# Tuning a nanobody against a Clostridiaceae conserved domain protein

The target is a conserved domain protein from Clostridiaceae: MLVTELVKKIDFNDSCVNKLVYANGTVILSIDLCMWKQREYQDGASELKEVTLRFLNSANYNWDSEKREEDIDYDTIIDITCKEGTVKIVLEDEDVSVLTFECNEVQVD

The starting nanobody, numbered sequentially rather than by an antibody scheme: QVQLVESGGGLVQAGGSLRLSCVVSGSVDKPISTGWYRQAPGKQRELVAAIFRTGSTYYVDSVKGRFTISKDNAKKTVYLQMNSLKPEDTADYFCNLMYRDGGIQNVWGQGTQVTVSS

Modelled complex:
């Protein structure tokens, strides 16, 4: 699907990151998605869902943080945005981490 | 190791108020949220309100505008302020901590009864 479609449909705020990997032009983000933040959430459904995002054919990857990607330990997603083909992911633990890269296509598993 | 102890339940007239407290002792590595669930006799346990590490909140529609969840990090306490109580709010109220440990896990308190009389 298009990244622009994903960020319009899904509210990532308060979801948590299990793992971030950048390999072979793909950004892989494994998260616990907060289902109760979603517009279509129904009372009684599961509050969380484990989701993997695969941002295909990514370029200009930039990780701006005091820690390395492998040191992510359940960081909170503040927001995921996409402007003019640039994806921006803001994470928070004790400090803020900002990930940016260019990408148009994402797989959701 | 984490333990949750609720207090503040009781009998109250319709239109009244109560404040529930949940004292959290210990910690987990990957907390997600702390919140309140309730269970009326013969019904399933349902989510009432939750507060995330960021301070953002969630409320089920039936309590919006009447209930407020908050936390005091210094006291390791999560509160549920319940105003404009109705007989349908009668239930056993449980504090919950949701966290990740291999999968998604929940810790529950023992509950505190809230009874709202007409």
């Amino acid at each position: 699907m298009l990244v622009t479609e994903l960020v319009k449909k899904i509210d990532f705020n308060d979801s948590c990151v299990n793992k971030l990997v950048y390999a072979n032009g793909t950004v892989i983000l494994s998260i616990d998605l907060c289902m109760w933040k979603q517009r279509e959430y129904q009372d009684g459904a599961s509050e969380l869902k484990e989701v993997t995002l695969r941002f295909l054919n990514s370029a200009n990857y930039n990780w701006d943080s005091e820690k390395r990607e492998e040191d992510i330990d359940y960081d909170t997603i503040i927001d995921i945005t996409c402007k003019e083909g640039t994806v921006k992911i803001v994470l928070e633990d004790e400090d803020v981490s900002v990930l940016t890269f260019e990408c148009n296509e994402v797989q959701v598993d | 190791q984490v333990q949750l102890v609720e207090s503040g339940g009781g009998l109250v007239q319709a239109g009244g108020s109560l404040r529930l407290s949940c004292v959290v002792s210990g910690s987990v590595d990957k907390p997600i949220s702390t919140g309140w669930y309730r269970q009326a006799p013969g019904k399933q346990r349902e989510l009432v309100a939750a507060i995330f590490r960021t301070g953002s909140t969630y409320y089920v529609d039936s309590v919006k505008g009447r209930f407020t969840i908050s936390k005091d990090n210094a006291k390791k306490t999560v509160y549920l302020q319940m105003n404009s109580l109705k007989p349908e709010d009668t239930a056993d109220y449980f504090c919950n901590l949701m966290y990740r440990d291999g999968g998604i896990q929940n810790v529950w308190g023992q509950g505190t009864q809230v009874t709202v009389s007409s």

Every structure and change in binding described here is a computer prediction, not a measurement.

## The CDR1 and CDR2 loops

What does P31V do in the binder's CDR1?

Prediction: The variant ranks about level with the starting design, which remains the baseline. Pro31 only grazes the target's Tyr74, and valine finds no lasting contact. Elsewhere, binder Phe52 gains packing against target Lys37, with no evident benefit.

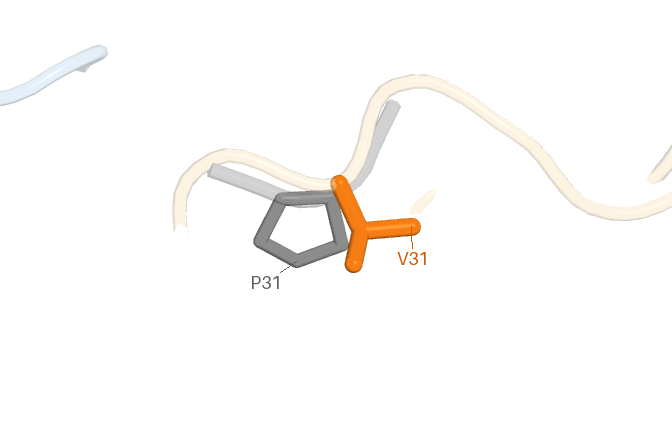
P31V, with the old side chain in gray and the new one in orange; target residues, blue in other close-ups, are too distant to be drawn. In every panel, a dashed line is a polar contact in that particular model; the description keeps to bonds found in a majority of the models.

How does A50E/R53Y fare in CDR2?

Prediction: This pair is expected to reduce affinity. In the baseline, Ala50 rests against target Trp36, while Arg53 hydrogen-bonds to the target's Thr76 and Tyr74 backbone. The variant cannot be placed reliably, so its contacts are unknown. A charge beside the tryptophan ring could be costly, as could losing arginine's hydrogen bonds.

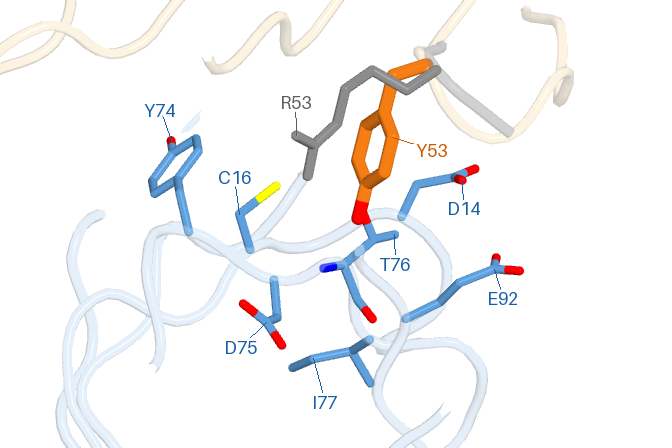
R53Y, with the variant overlaid on the baseline pose, near target residues including Tyr74, Asp75 and Thr76.

What about S33N in CDR1?

Prediction: It ranks lower. Ser33 sits against the target's Trp36, and no dependable binding geometry emerges with asparagine. Both side chains are polar, so the larger amide may simply fit poorly beside the ring.

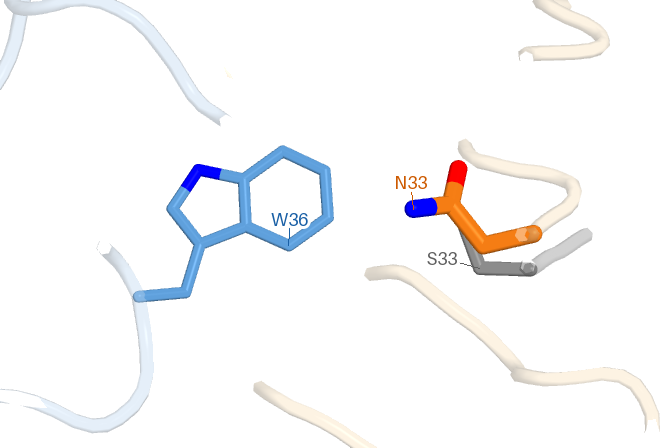
S33N beside the target's Trp36.

What happens with K30V, in the same loop?

Prediction: The mutation is predicted to impair binding. Lys30 forms a salt bridge with target Asp73 and lies against target Tyr74. Where the variant would sit is uncertain, but valine has neither the charge for that bridge nor lysine's reach, which plausibly explains the loss.

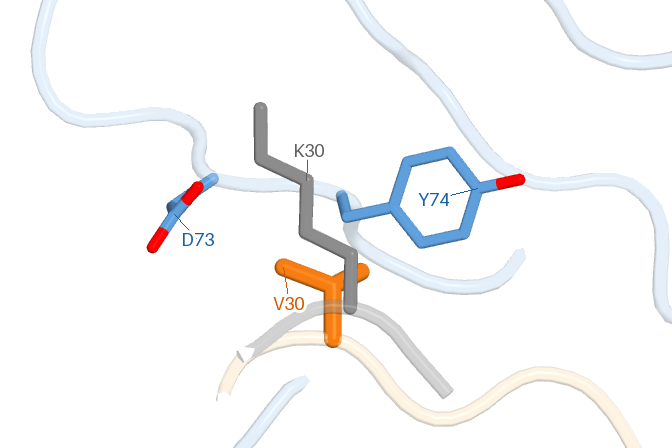
K30V, overlaid on the baseline pose, with the target's Asp73 and Tyr74.

How does K30I/R53K compare, with a mutation in each loop?

Prediction: Affinity is expected to fall. The model settles on no clear arrangement, but Ile30 cannot replace the salt bridge to target Asp73. Lys53 stays positive, yet lacks the broad guanidinium group with which arginine can reach the target's Tyr74 backbone and Thr76. Either mutation could be responsible.

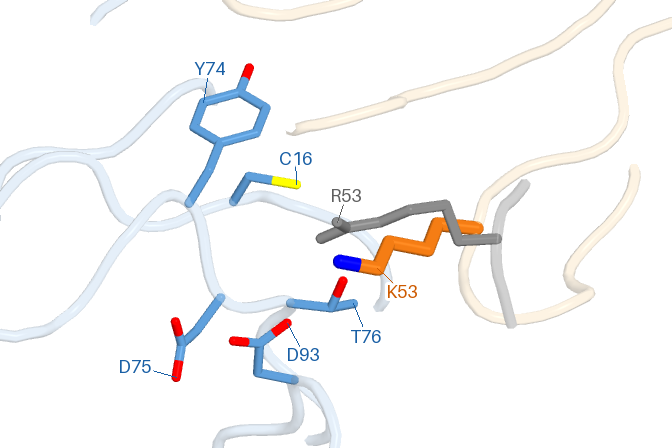
R53K, overlaid on the baseline pose, near target residues including Tyr74, Asp75 and Thr76.

And K30L/R53I, at the same two positions?

Prediction: This variant ranks below the baseline. Hydrocarbon side chains replace both the partner of target Asp73 and the hydrogen-bond donor to target Tyr74 and Thr76. No trustworthy complex results, though the pattern suggests that this patch favors polar partners over added hydrophobicity.

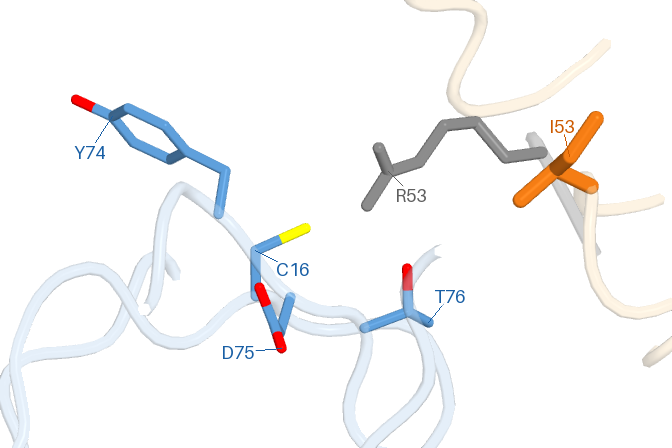
R53I with the target's Cys16, Tyr74, Asp75 and Thr76.

## Around the target's Leu48 and Trp36

What is the effect of I32K in CDR1?

Prediction: It is expected to reduce affinity. Ile32 nestles against the target's Leu48 and Tyr74, whereas the lysine variant's placement is unresolved. Burying a charge between these largely nonpolar side chains would mean stripping away its water, a likely penalty.

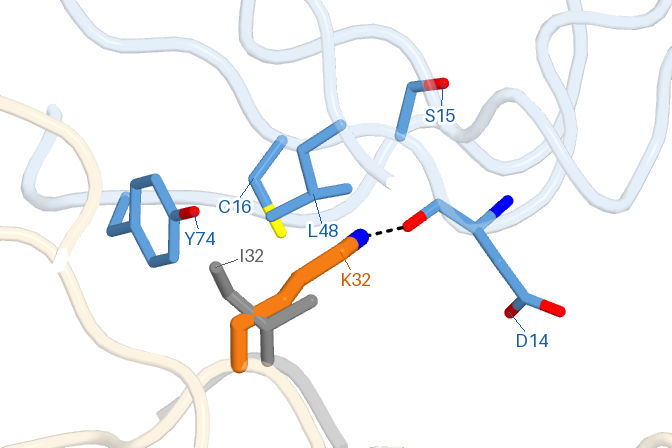
I32K among target residues including Cys16, Leu48 and Tyr74.

Where does F52V/Y58N, in CDR2, rank?

Prediction: It ranks lower than the baseline. Phe52 covers the target's Asp14, Cys34 and Trp36, and binder Tyr58 leans on the same tryptophan. Trading both rings for smaller side chains probably leaves that surface poorly covered, although there is no reliable structure to confirm it or to divide the blame.

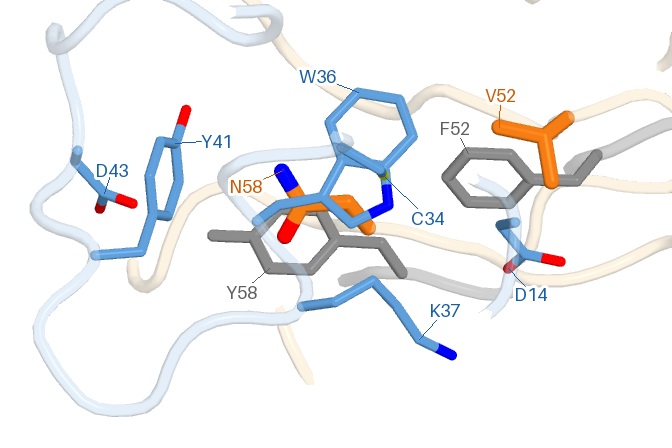
F52V/Y58N with target residues including Asp14, Cys34, Trp36 and Tyr41.

What does I104R/Q105R do in CDR3?

Prediction: The pair is predicted to impair binding. Ile104 touches the target's Asp32 and Leu48, while binder Gln105 has no consistent partner. The arginines' contacts cannot be assigned. Positive charge might seem suited to an acidic neighborhood, but perhaps it cannot make up for isoleucine's compact, nonpolar fit.

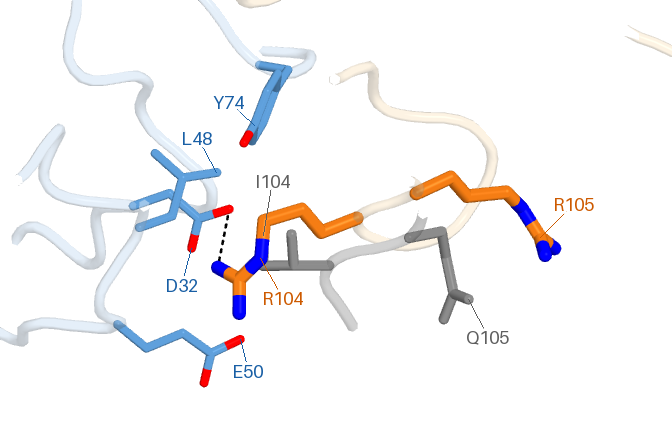
I104R/Q105R with the target's Asp32, Leu48, Glu50 and Tyr74.

How does I32L fare in CDR1?

Prediction: It is expected to enhance affinity, and it becomes the baseline. Leu32 keeps isoleucine's packing against target Leu48 and Tyr74, and its backbone adds a hydrogen bond to that tyrosine. The backbone of binder Lys30 does likewise, while target Glu47 gains a hydrogen bond from binder Ser33 and packing from binder Leu47.

Leucine is as large as isoleucine but branches one carbon farther from the backbone. That may let the loop settle more snugly while keeping the contact hydrophobic.

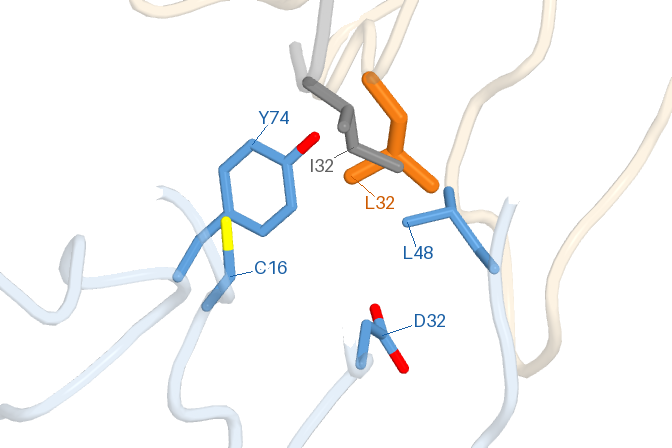
I32L with the target's Cys16, Asp32, Leu48 and Tyr74.

## CDR3 and the neighboring CDR2 surface

With Leu32 in place, what does M98Q do in CDR3?

Prediction: The variant ranks far lower. Met98 lies against the target's Glu47 and Leu48, and with glutamine the model finds no convincing way to dock the nanobody. The two side chains are similar in length, so a polar amide may be hard to accommodate, at least with the rest of this baseline unchanged.

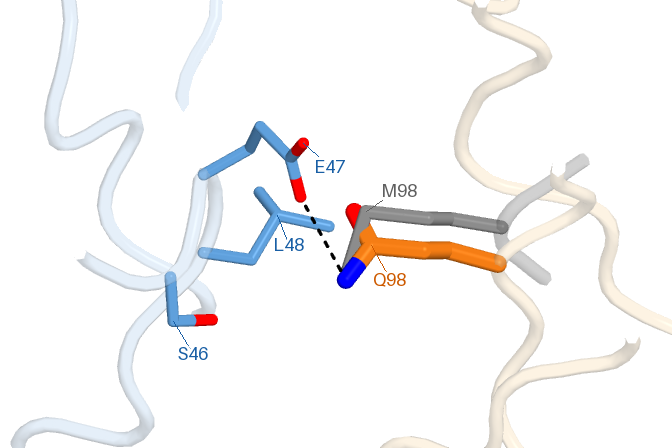
M98Q beside the target's Ser46, Glu47 and Leu48.

What about R100N/G102R, farther along the loop?

Prediction: Affinity is expected to drop sharply. Arg100 forms salt bridges with the target's Asp32 and Glu50, and both hydrogen-bonds to and rests against target Asn18. Binder Gly102 makes no regular contact.

The new interface is undetermined, but short, neutral asparagine cannot form those bridges, and an arginine two positions away evidently does not compensate. Losing glycine's flexibility could also contribute.

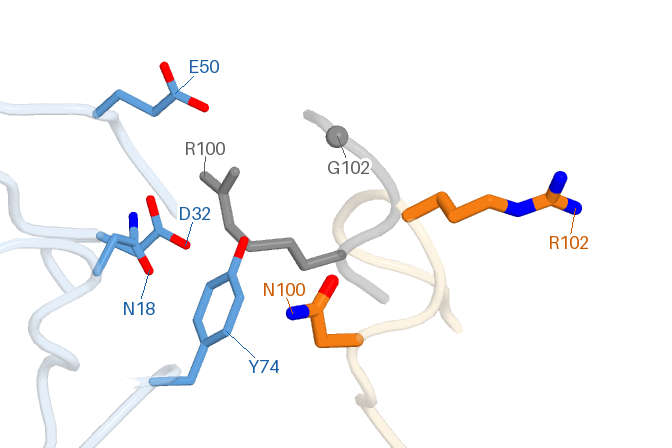
R100N/G102R with the target's Asn18, Asp32, Glu50 and Tyr74.

What happens with R100K alone?

Prediction: It is predicted to impair binding. The positive charge survives, yet the variant has no well-defined position on the target. Charge alone therefore seems insufficient: arginine's flat, branched tip can probably engage target Asn18, Asp32 and Glu50 together in a way that lysine's single amine cannot.

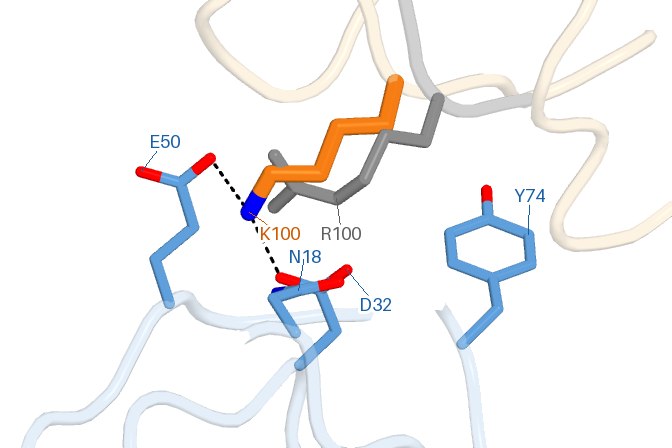
R100K with the target's Asn18, Asp32, Glu50 and Tyr74.

How does F52L/M98Q, spanning CDR2 and CDR3, compare?

Prediction: It ranks higher, and both mutations join the baseline. Leu52 keeps phenylalanine's contacts with target Asp14 and Trp36, gives up target Cys16 and Leu48, and picks up target Cys34. Gln98 stays against target Leu48 but lacks methionine's packing with Glu47. Binder Lys30 also loses its backbone hydrogen bond to target Tyr74, and binder Arg53 stops packing against target Cys16 and Tyr74.

These changes, mostly losses, do not explain the gain. Still, M98Q alone ranks far lower on the same baseline, so F52L makes the difference when Gln98 is present. Perhaps the smaller leucine lets the interface shift to suit glutamine. F52L by itself is untested.

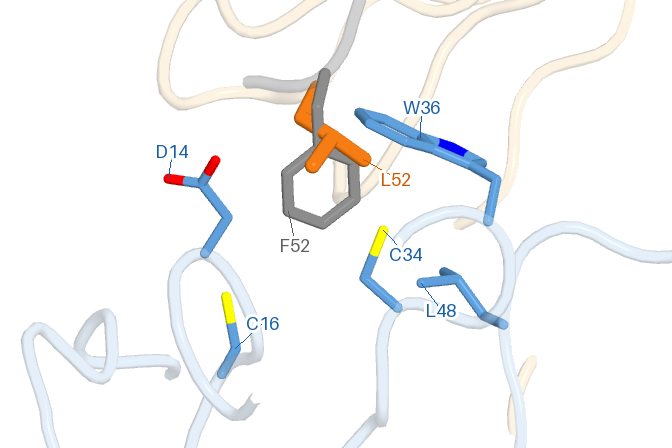
F52L among the target's Asp14, Cys16, Cys34, Trp36 and Leu48.

## The edges of the interface

What is the effect of D29S/N106D, in CDR1 and CDR3?

Prediction: The pair is predicted to improve binding greatly, and it is carried forward. Neither original residue has a stable target contact. Afterward, Ser29 just brushes target Tyr74, and binder Asp106 still has no partner.

The clearer changes lie elsewhere. The backbone of binder Pro31 now hydrogen-bonds to target Tyr74, and binder Arg53 gains packing with that ring and a hydrogen bond to target Thr76, while binder Arg100 loses its contact with the tyrosine. Removing a negative charge near target Asp73 might help CDR1 settle, but neither mutation can be credited separately.

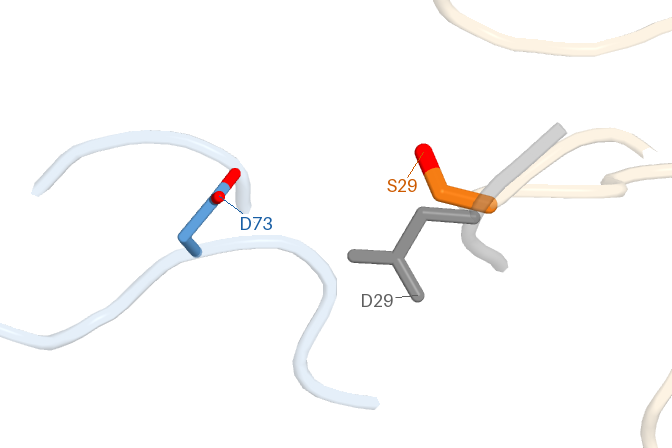
D29S near the target's Asp73.

What does S56Y/T57G do in CDR2?

Prediction: This variant is expected to reduce affinity, so the baseline stands. Ser56 hydrogen-bonds to target Asp14 and touches target Trp36. Tyrosine keeps the tryptophan contact and reaches target Lys37, but gives up the hydrogen bond. Binder position 57 only skims the tryptophan before and after.

A close approach between like charges, binder Glu46 and target Asp43, also disappears. The lost hydrogen bond, or a loop loosened by glycine, may outweigh that relief.

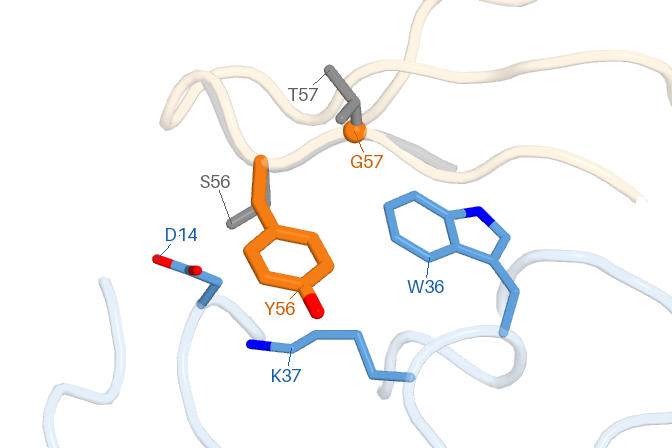
S56Y/T57G with the target's Asp14, Trp36 and Lys37.

## The interface as a whole

The best design carries D29S/I32L/F52L/M98Q/N106D. It ranks far higher than the start, and its interface is modelled with confidence.

Its sequence is: QVQLVESGGGLVQAGGSLRLSCVVSGSVSKPLSTGWYRQAPGKQRELVAAILRTGSTYYVDSVKGRFTISKDNAKKTVYLQMNSLKPEDTADYFCNLQYRDGGIQDVWGQGTQVTVSS

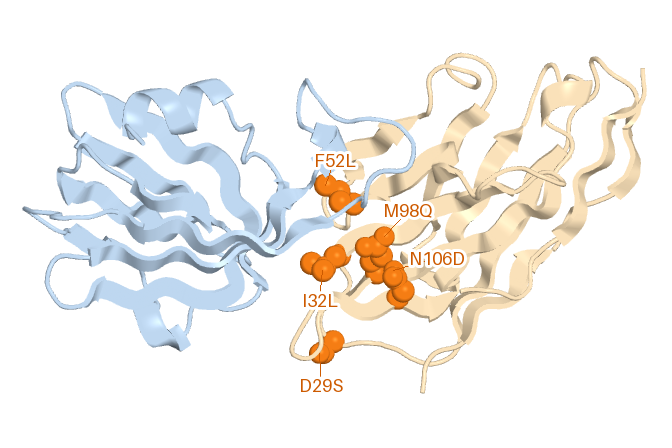
The final complex, with the target in pale blue, the binder in pale orange and side chains that differ from the start as orange spheres.

The predictions favor precisely placed partners for this target's acidic and polar groups. On the binder, that means Arg100 for target Asp32 and Glu50, Lys30 for target Asp73, and probably Arg53 for the target's Tyr74 backbone and Thr76. The binder's small hydroxyl residues Thr54 and Ser56 hydrogen-bond to target Asp14, while its Ser33, Tyr37 and Gln98 do the same for target Glu47.

For packing, they favor leucine at binder position 32 and the retained Ile104, both against target Leu48. The binder's Ala50, Leu52 and Tyr58 surround target Trp36. Gln98 is favored only alongside Leu52, and Ser29 and Asp106 are supported as a pair.

The predictions argue against putting charges at packing positions 32, 50 and 104, making position 30 or 53 hydrophobic, enlarging Ser33 or Ser56, and replacing Arg100, even with lysine. The cautions for binder positions 50, 53, 56 and 104 are less certain, because they rest on paired mutations alone.